The target is a cupin domain-containing protein from Endozoicomonas.

Target sequence: MSESTQSRVFSAGEAIAFWQPEPANGYVELRVSEHSAVASSRFETGIQVVAPGGFVREHQHNDQEELILVFEGEGVALLEGKEYPMCNGTTVYLVPHSRHKFTNTGEGPLKFFWVFMPKGLAEFFARIGRSKQPGDSAPDHFPRPASVKAVERETVFGD

Starting minibinder: NSERSDALRALIAALEQQMAPLRVIARIVAEELDAADDDDDDDDDSRKRNKRLEALALILDEQMRTLDNIQAILKRQLRAQ

In silico complex, binder last:
């Protein structure tokens, strides 16, 4: 339909969002995705905010490339066993099968924009997270759902 | 309106009351799935049980997501009061 192919600007907090479970905590926004008013057949985009003390578990994607631009906070990217600082302006490019982990090492949130090609990451975040509305207080940290391994296999995660 | 706001708060609380026991059940299923991953017994009965546990986990988590989404809608309506 015509809405899914139109150009769009997203302001902070405008997109559909989901609180994330341990260990990343924090939340994601799903911007260009089938969960929002604007979708692409080629890629998805969004924001991830990793809470202080949190991390994105080490993982890899069998079929996808990913671009990440850090725009706030301090962290460390572990890529194929090597550590790289994450700070404002850091860009991470990931090819399929590249194992990676992102750790928030700062006192505030670690925030990055992500592009995922081909799509499937937004579905994962929505299925493991809890709906977040503007103005909501952060929930207590919660565990990953019992179905997480099945969800990973059904979406975009490799071993 | 105080009456509408009180009704929305009651519905939100009722949804949380329903979700809480589902989370407990989901944790138990997760623990059973973790135990199965550590078990070296790989016969047909174990594989069938693990598939059933995963199916249960998927169904349970989908129901909790549905309730969470409804609660989110009600919270949005409450803020609009």
């Amino acid at each position: 339909m015509s809405e899914s192919t139109q150009s769009r600007v997203f302001s902070a907090g405008e997109a559909i969002a989901f609180w994330q479970p341990e260990p990343a905590n924090g939340y994601v926004e799903l911007r260009v995705s089938e969960h929002s008013a604007v979708a692409s057949s080629r890629f998805e985009t969004g924001i991830q905010v990793v809470a202080p003390g949190g991390f994105v578990r080490e993982h890899q994607h069998n079929d996808q490339e990913e671009l990440i631009l850090v725009f706030e906070g301090e962290g460390v990217a572990l890529l194929e066993g090597k550590e790289y600082p994450m700070c404002n302006g850091t860009t991470v490019y990931l090819v399929p099968h590249s194992r990676h982990k992102f750790t928030n090492t700062g006192e505030g949130p670690l925030k990055f924009f992500w592009v995922f090609m081909p799509k499937g990451l937004a579905e994962f975040f929505a299925r493991i997270g809890r709906s977040k509305q503007p103005g909501d207080s952060a929930p207590d940290h919660f565990p990953r759902p019992a179905s997480v391994k099945a969800v990973e296999r059904e979406t975009v995660f490799g071993d | 309106n105080s009456e509408r706001s009180d009704a929305l708060r009651a519905l939100i609380a009722a949804l949380e009351q329903q979700m809480a026991p589902l989370r407990v059940i989901a944790r138990i299923v997760a623990e059973e799935l973790d135990a199965a991953d550590d078990d070296d017994d790989d016969d047909d009965d174990s594989r069938k049980r693990n598939k059933r546990l995963e199916a249960l986990a998927l169904i349970l988590d989908e129901q909790m997501r549905t309730l969470d989404n409804i609660q989110a809608i009600l919270k949005r309506q409450l803020r609009a009061q």

Nothing here was tested at the bench; every structure and every effect on binding is a model's prediction.

## Trial 1: positions 23, 57 and 65

The binder receives Arg23Glu in helix 1, and Ala57Ile and Arg65Asn in helix 2. The starting design, our first parent, has no reliable placement on the target, so the old residues have no assignable partners. Computed against it, the trio is negative for binding. The variant is equally hard to place, leaving no contacts to explain why.

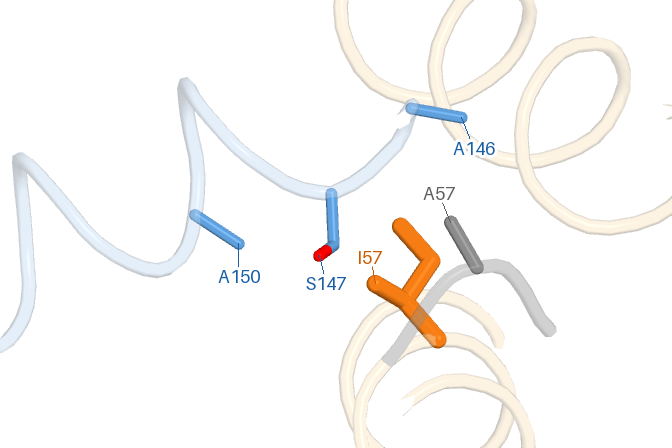
Ala57Ile with target Ala146, Ser147 and Ala150; in close-ups the old side chain is gray, the new one orange and the target's residues blue. Only one of the repeated predictions is pictured each time, with dashes for its possible hydrogen bonds; the discussion ignores those that don't recur across predictions.

## Trial 2: positions 19 and 23

Met19Phe and Arg23Asp alter helix 1 of the same unplaced parent. What they do, basically, is boost predicted binding a great deal, and this becomes the parent.

The binder now docks convincingly. Phe19 lies against target Arg130, while Asp23 forms a salt bridge with that arginine and rests on target Pro143. Swapping a positive charge for a negative one beside Arg130 plausibly helps, as does an aromatic face against it. Acid at 23 is no guarantee, though, since glutamate did not settle the binder in trial 1.

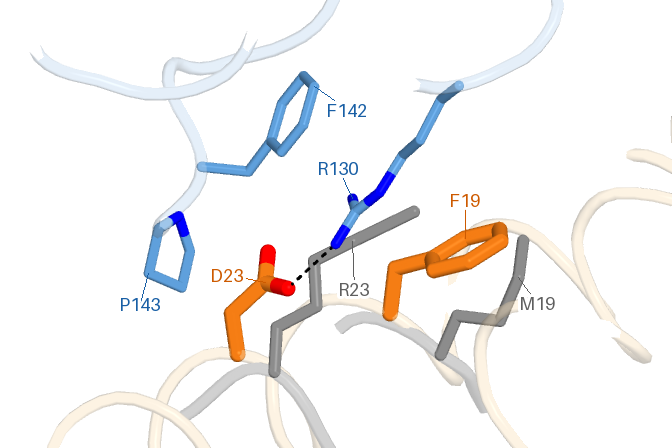
Met19Phe and Arg23Asp with target Arg130, Phe142 and Pro143, the old binder laid onto the new pose.

## Trial 3: positions 65 and 72

Arg65Phe and Ala72Asp fall in helix 2, where Arg65 sits near the like charge of target Arg127 and Ala72 grazes target Ser131 and Gln133. The variant is predicted to bind less avidly than the parent.

Phe65 finds no lasting partner, while Asp72 leans on Ser131 and hydrogen-bonds to Gln133. Removing a repulsion and adding a hydrogen bond both look helpful, so the contacts do not explain the loss.

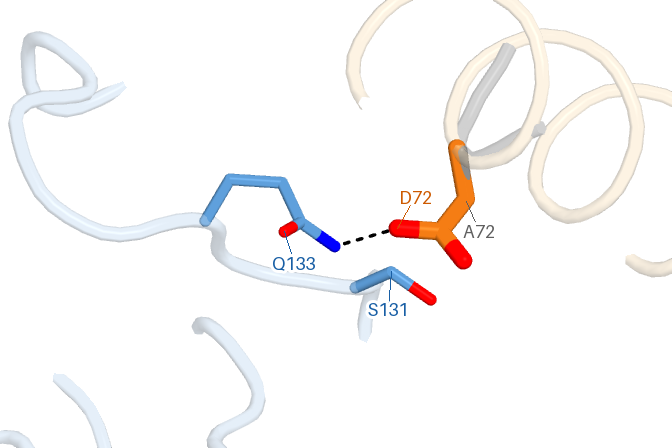
Ala72Asp with target Ser131 and Gln133.

## Trial 4: positions 26, 48 and 57

Next come Ala26Ile, Lys48Arg and Ala57Gly. Ala26 only brushes target Pro143 and Ala146, Lys48 has no regular partner, and Ala57 sits against target Ala146 and Ser147. The computed result is positive for binding, and all three replacements pass into the parent.

Ile26 packs against Pro143, Arg48 remains unengaged, and Gly57 just reaches Ala146. Elsewhere, binder Phe19 and Val29 lose their packing on target Arg130 and Ala146 respectively, and binder Asp68 loses a hydrogen bond to target Ser131. A larger hydrophobic side chain on the proline ring may outweigh those losses, but it is not tested alone.

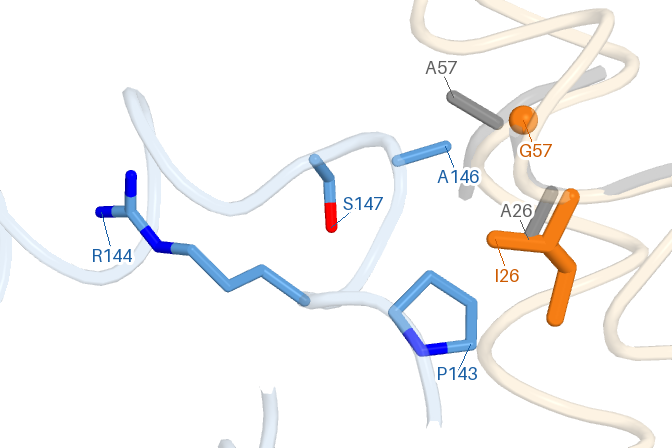
Ala26Ile and Ala57Gly with target Pro143, Arg144, Ala146 and Ser147.

## Trial 5: positions 37, 65 and 79

The replacements are Asp37Glu, Arg65Glu and Arg79Ile. Asp37 forms a salt bridge with target Lys149. Arg65 now lies along target Arg127 and hydrogen-bonds to its backbone, and Arg79 both packs and hydrogen-bonds with target Gln133. Their effect is to cut predicted binding sharply.

The variant has no dependable pose. Glutamate near Arg127 sounds attractive, but it cannot donate a hydrogen bond to the backbone as arginine does, and isoleucine gives up the bond to Gln133. Either could contribute.

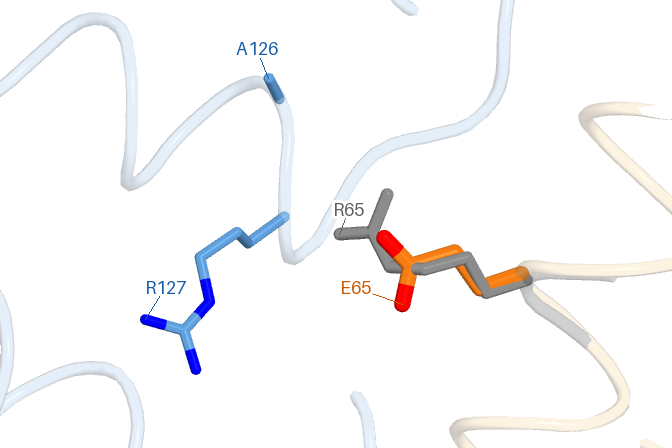
Arg65Glu with target Ala126 and Arg127, the variant laid onto the parent's pose.

## Trial 6: positions 26, 58 and 61

Here we have Ile26Phe, Leu58Arg and Asp61Glu. Ile26 rests on target Pro143, and Leu58 skims target Ser147. Asp61 nestles against target Pro145 and Ala146, hydrogen-bonding to the backbone of Ala146 and Ser147 and to the serine side chain. This variant is likely to bind far less avidly than the parent.

It cannot be placed reliably. Backbone hydrogen bonds demand precise reach, so glutamate's extra methylene may spoil the fit, though the bulkier residues at 26 and 58 could also interfere.

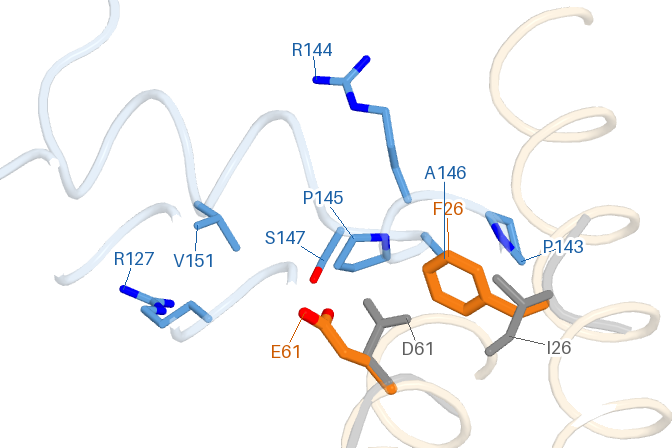
Asp61Glu and Ile26Phe with target Pro143, Pro145, Ala146 and Ser147, the variant laid onto the parent's pose.

## Trial 7: positions 5, 27 and 36

Ser5Ala, Arg27Tyr and Ala36Leu all lie in helix 1. Ser5 and Ala36 make no sustained contact, whereas Arg27 forms a salt bridge with target Glu22, hydrogen-bonds to the backbone of target His141 and lies on target Pro143. Computed against the parent, the set is strongly negative for binding.

No clear docking survives. Position 27 is the natural suspect, as the only interface residue changed: tyrosine might cover a proline, but offers Glu22 no charge.

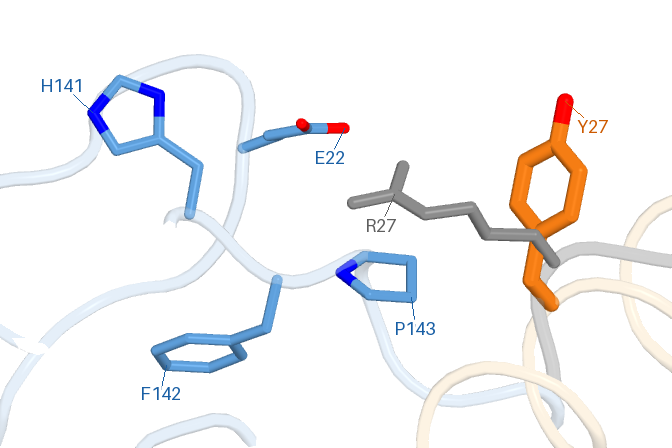
Arg27Tyr with target Glu22, His141, Phe142 and Pro143.

## Trial 8: positions 23, 61 and 68

Asp23Trp, Asp61Thr and Asp68Gly replace the aspartates that meet, respectively, target Arg130 and Pro143, the target loop from Pro145 to Ser147, and target Arg130 and Ser131. Asp68 also hydrogen-bonds to the Ser131 backbone. What this does is greatly reduce predicted binding.

The pose becomes uncertain. Carboxylates vanish from both helices at once, probably taking their polar contacts with them, and the blame cannot be divided.

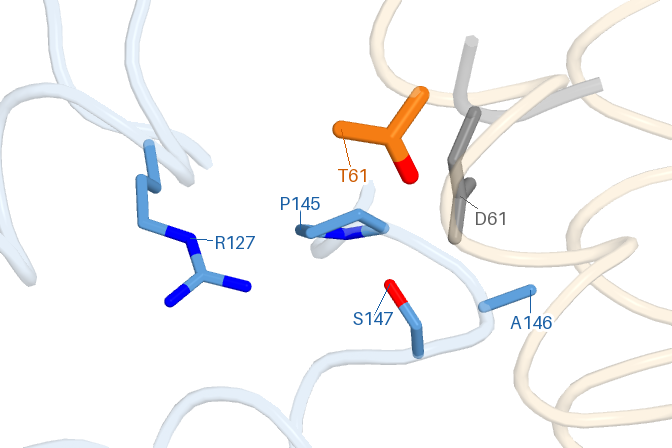
Asp61Thr with target Arg127, Pro145, Ala146 and Ser147.

## Trial 9: positions 29 and 34

Val29Gly and Asp34Asn change a valine at the edge of target Ala146 and an aspartate paired with target Lys149. The variant is expected to bind much more weakly than the parent.

It still docks, but Gly29 has no steady partner and Asn34 only grazes Lys149. Asparagine keeps aspartate's shape without its charge, which suggests the salt bridge matters. Glycine in mid-helix may also destabilize the binder.

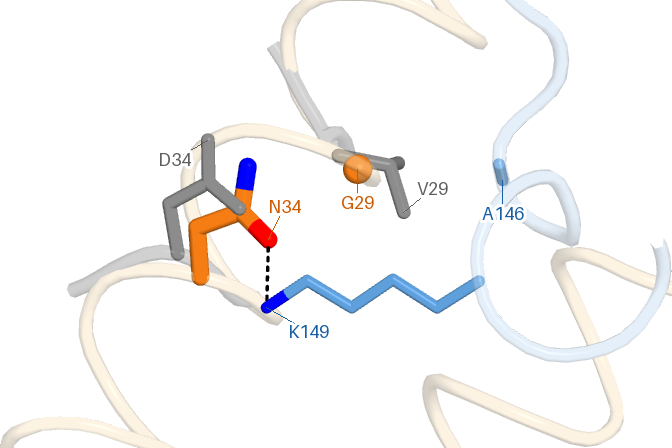
Asp34Asn and Val29Gly with target Ala146 and Lys149.

## Trial 10: positions 27, 65 and 68

This trial combines Arg27Tyr, Arg65Glu and Asp68Glu. Arg27 engages target Glu22, His141 and Pro143, Arg65 meets target Arg127, and Asp68 holds the backbone of target Ser131. The computed effect on binding is heavily negative.

The binder again lacks a settled position. Both arginine replacements have already appeared in poorly scoring variants, so we learn little about whether 68 accepts a longer acid.

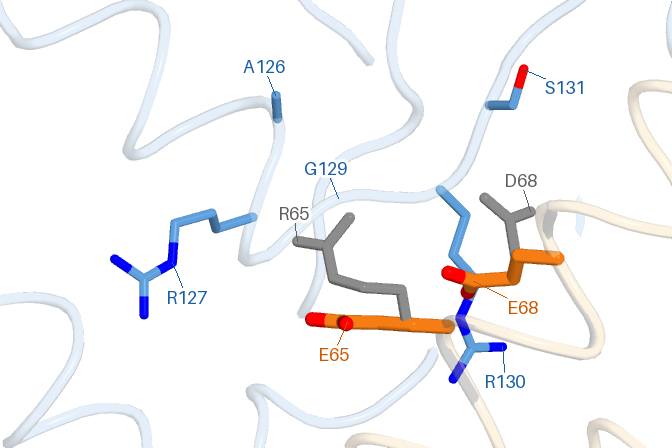
Asp68Glu and Arg65Glu with target Arg127, Arg130 and Ser131, the variant laid onto the parent's pose.

## Trial 11: positions 64, 65 and 68

Met64Glu, Arg65Trp and Asp68Ser cluster on helix 2. Met64 and Asp68 press against target Arg130, with Asp68 also bonded to target Ser131, and Arg65 lies beside target Arg127. Together they lower predicted binding by a wide margin.

No trustworthy pose emerges, so an acid offered to Arg130 from position 64 is not enough. Tryptophan's bulk, or the loss of the carboxylate at 68, may be the problem.

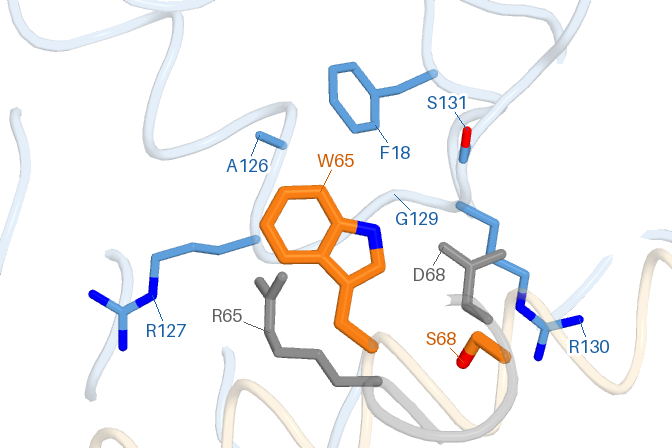
Arg65Trp and Asp68Ser with target Arg127, Arg130 and Ser131.

## Trial 12: positions 61 and 68

Asp61Pro and Asp68Asn replace the aspartates bonded to the target backbone, the first at Ala146 and Ser147, the second at Ser131. The variant is likely to bind far less well than the parent.

Its placement is unresolved. Proline cannot reproduce the side-chain hydrogen bonds of Asp61 and tends to kink a helix, which could mask any effect of the gentler change at 68.

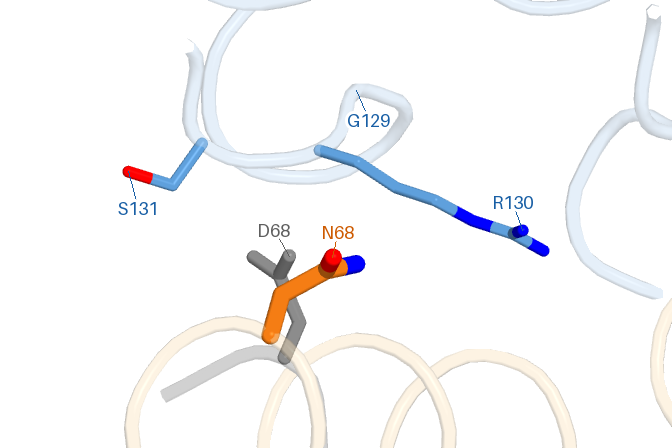
Asp68Asn with target Gly129, Arg130 and Ser131, the variant laid onto the parent's pose.

## Trial 13: positions 23 and 79

Asp23Glu lengthens the acid that meets target Arg130 and Pro143, and Arg79Leu replaces the arginine bonded to target Gln133. Computed against the parent, the pair is about flat for binding and is not carried forward.

Glu23 keeps the salt bridge and the proline contact, and also reaches target Phe142. Leu79 only skims target Gln133 and Pro134. Meanwhile binder Glu16 gains a salt bridge to Arg130, Phe19 packs against it again, and Asp68 recovers a hydrogen bond to target Ser131. Either acid seems workable at 23, although these gains may hide a cost at 79.

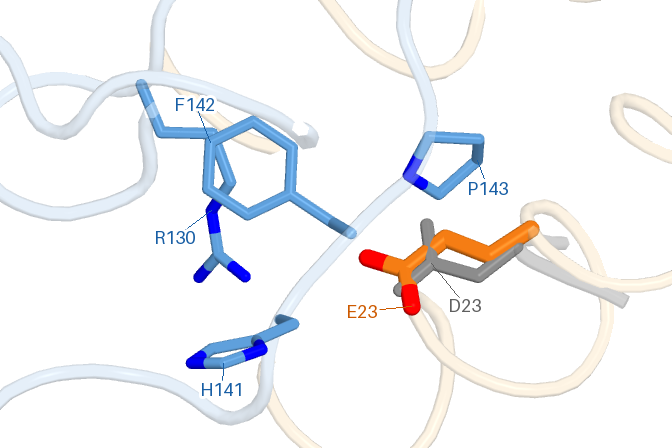
Asp23Glu with target Arg130, Phe142 and Pro143.

## Trial 14: positions 19, 27 and 76

Now come Phe19Leu, Arg27Gln and Arg76Lys. In the parent, Phe19 and Arg76 lightly touch target Arg130 and Gln133 respectively, while Arg27 pairs with target Glu22 and contacts target His141 and Pro143. What the set does, basically, is weaken predicted binding severely.

The model cannot settle on a pose. Glutamine can hydrogen-bond but cannot form the salt bridge to Glu22, a plausible cause, though losing the ring at 19 may contribute.

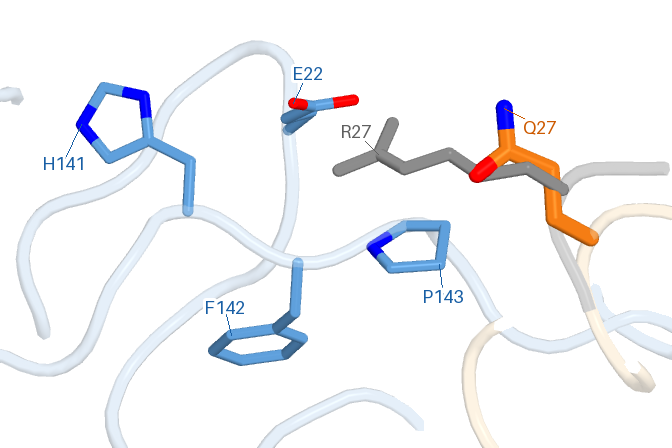
Arg27Gln with target Glu22, His141, Phe142 and Pro143.

## Trial 15: positions 27 and 33

Arg27Lys changes the partner of target Glu22, His141 and Pro143, and Leu33Phe enlarges a residue just touching target Ala146. The variant is predicted to bind much less avidly than the parent.

It has no reliable docking despite keeping the positive charge. Arginine's flat guanidinium group may be needed to bond and pack at once, which would fit the tyrosine and glutamine variants too. Crowding by Phe33 is another possibility.

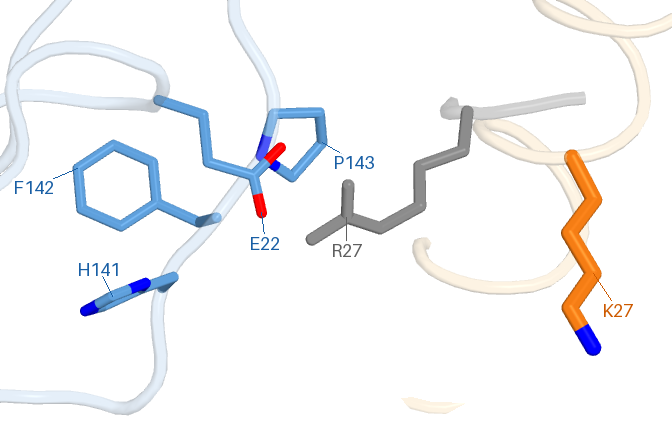
Arg27Lys with target Glu22, His141, Phe142 and Pro143, the variant laid onto the parent's pose.

## Trial 16: positions 11, 30 and 64

The replacements are Leu11Glu, Ala30Ser and Met64Val. Leu11 has no consistent target partner, Ala30 brushes target Ala146, and Met64 lies against target Arg130. The computed outcome is positive for binding, and this variant becomes the parent.

Glu11 stays unengaged, Ser30 lightly meets target Arg144, Pro145 and Ala146, and Val64 eases away from Arg130, against which binder Phe19 now packs. Perhaps the smaller valine lets the arginine settle against the ring, but these modest shifts do not single out a cause.

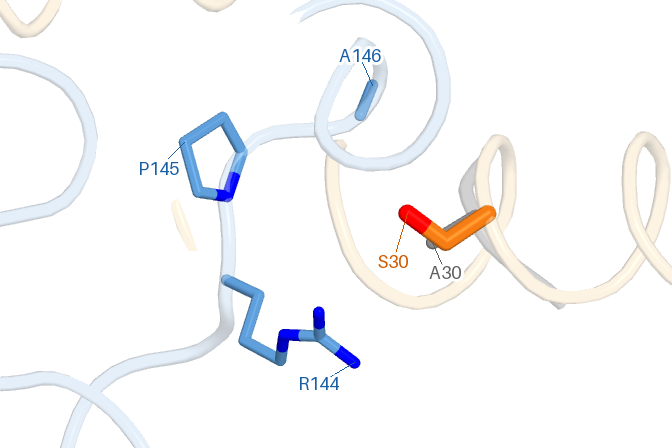
Ala30Ser with target Arg144, Pro145 and Ala146.

## Trial 17: positions 19, 33 and 79

Phe19Trp, Leu33Tyr and Arg79Leu change the ring on target Arg130, the leucine bordering target Ala146 and the arginine bonded to target Gln133. Their effect is a steep drop in predicted binding.

Trp19 still packs against Arg130, Tyr33 grazes target Ala146 and Lys149, and Leu79 trades the hydrogen bond for glancing contact with target Gln133 and Pro134. Since Leu79 was tolerated in trial 13, albeit in another background, suspicion falls on the larger aromatics. The contacts alone do not account for so large a drop.

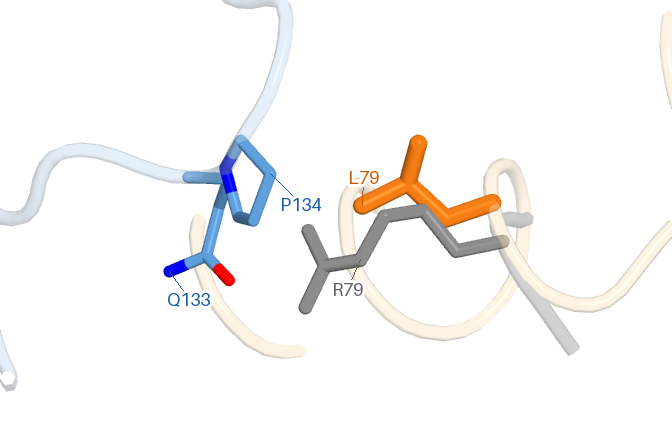
Arg79Leu with target Gln133 and Pro134.

## Trial 18: positions 2, 37 and 49

Of the residues changed by Ser2Pro, Asp37Glu and Arg49Lys, only Asp37 has a steady partner, forming a salt bridge with target Lys149. The variant is likely to bind about as well as the parent, which stays in place.

Glu37 keeps the salt bridge, and Pro2 and Lys49 remain out of contact. A flexible lysine can presumably accommodate either acid, which points to positions 65 or 79 for the loss in trial 5.

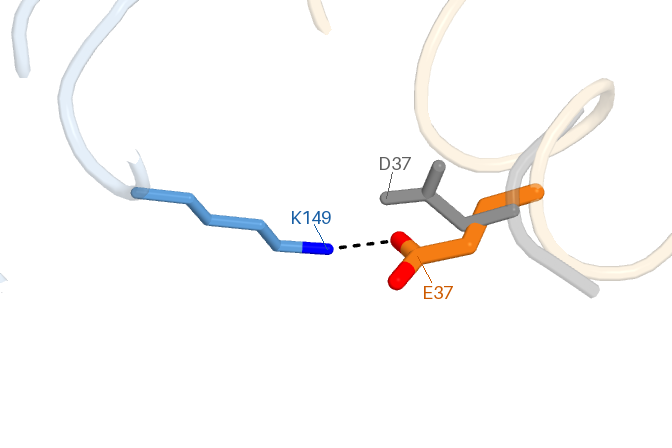
Asp37Glu with target Lys149.

## Trial 19: positions 61, 72 and 79

Asp61Ala, Ala72Val and Arg79Trp lie along helix 2. Asp61 grips the target loop at Ala146 and Ser147, Ala72 brushes target Ser131 and Gln133, and Arg79 bonds to Gln133. Computed against the parent, the trio is strongly negative for binding.

The docking is no longer credible. Alanine suits a helix but has no side-chain hydrogen-bonding group. With glutamate, threonine and proline also appearing only in much poorer variants, aspartate looks important at 61, although it is never replaced alone.

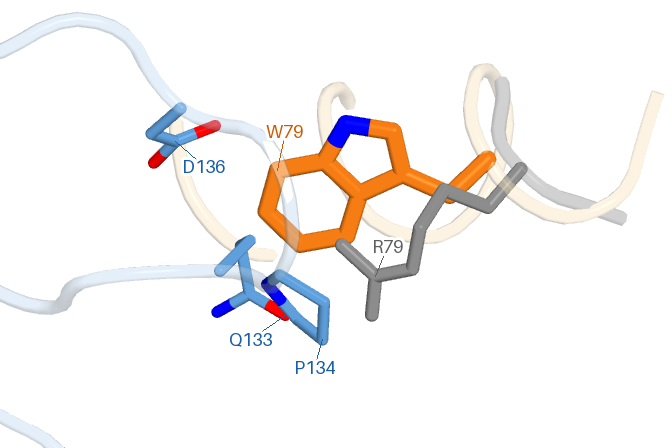
Arg79Trp with target Gln133, Pro134 and Asp136, the variant laid onto the parent's pose.

## The final design and what the target wants

The best design is that of trial 16, carrying Leu11Glu, Met19Phe, Arg23Asp, Ala26Ile, Ala30Ser, Lys48Arg, Ala57Gly and Met64Val. It has a confidently modelled interface and is predicted to bind far better than the start.

Final sequence: NSERSDALRAEIAALEQQFAPLDVIIRIVSEELDAADDDDDDDDDSRRRNKRLEALGLILDEQVRTLDNIQAILKRQLRAQ

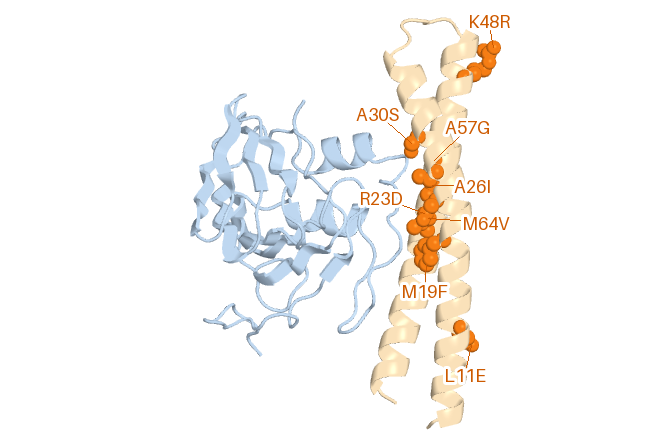
The final complex, target pale blue and binder pale orange, with side chains that differ from the start as orange spheres.

The predictions favor a binder that meets this mostly loop-built site with matched charges and a little hydrophobic packing. On helix 1, that means Phe19 and an acid at 23 for target Arg130, Ile26 over target Pro143 and Ala146, and arginine at 27 for target Glu22 and Pro143. Acids at 34 and 37 meet target Lys149, with either length tolerated at 37.

On helix 2, they favor short carboxylates against the target backbone: Asp61 at Ala146 and Ser147, and Asp68 at Ser131. Binder Lys75 forms a salt bridge with target Asp136 and packs against target Gln133, though it is never varied. Binder Arg79 also bonds to Gln133 but seems more negotiable.

The predictions argue against replacing binder Arg27, Asp61, Asp68 or Arg65, the last despite the like charge of target Arg127. They also disfavor neutralizing Asp34, putting aromatics at 26 or 33, and enlarging the ring at 19. Because replacements always come in groups, each of these preferences remains an inference.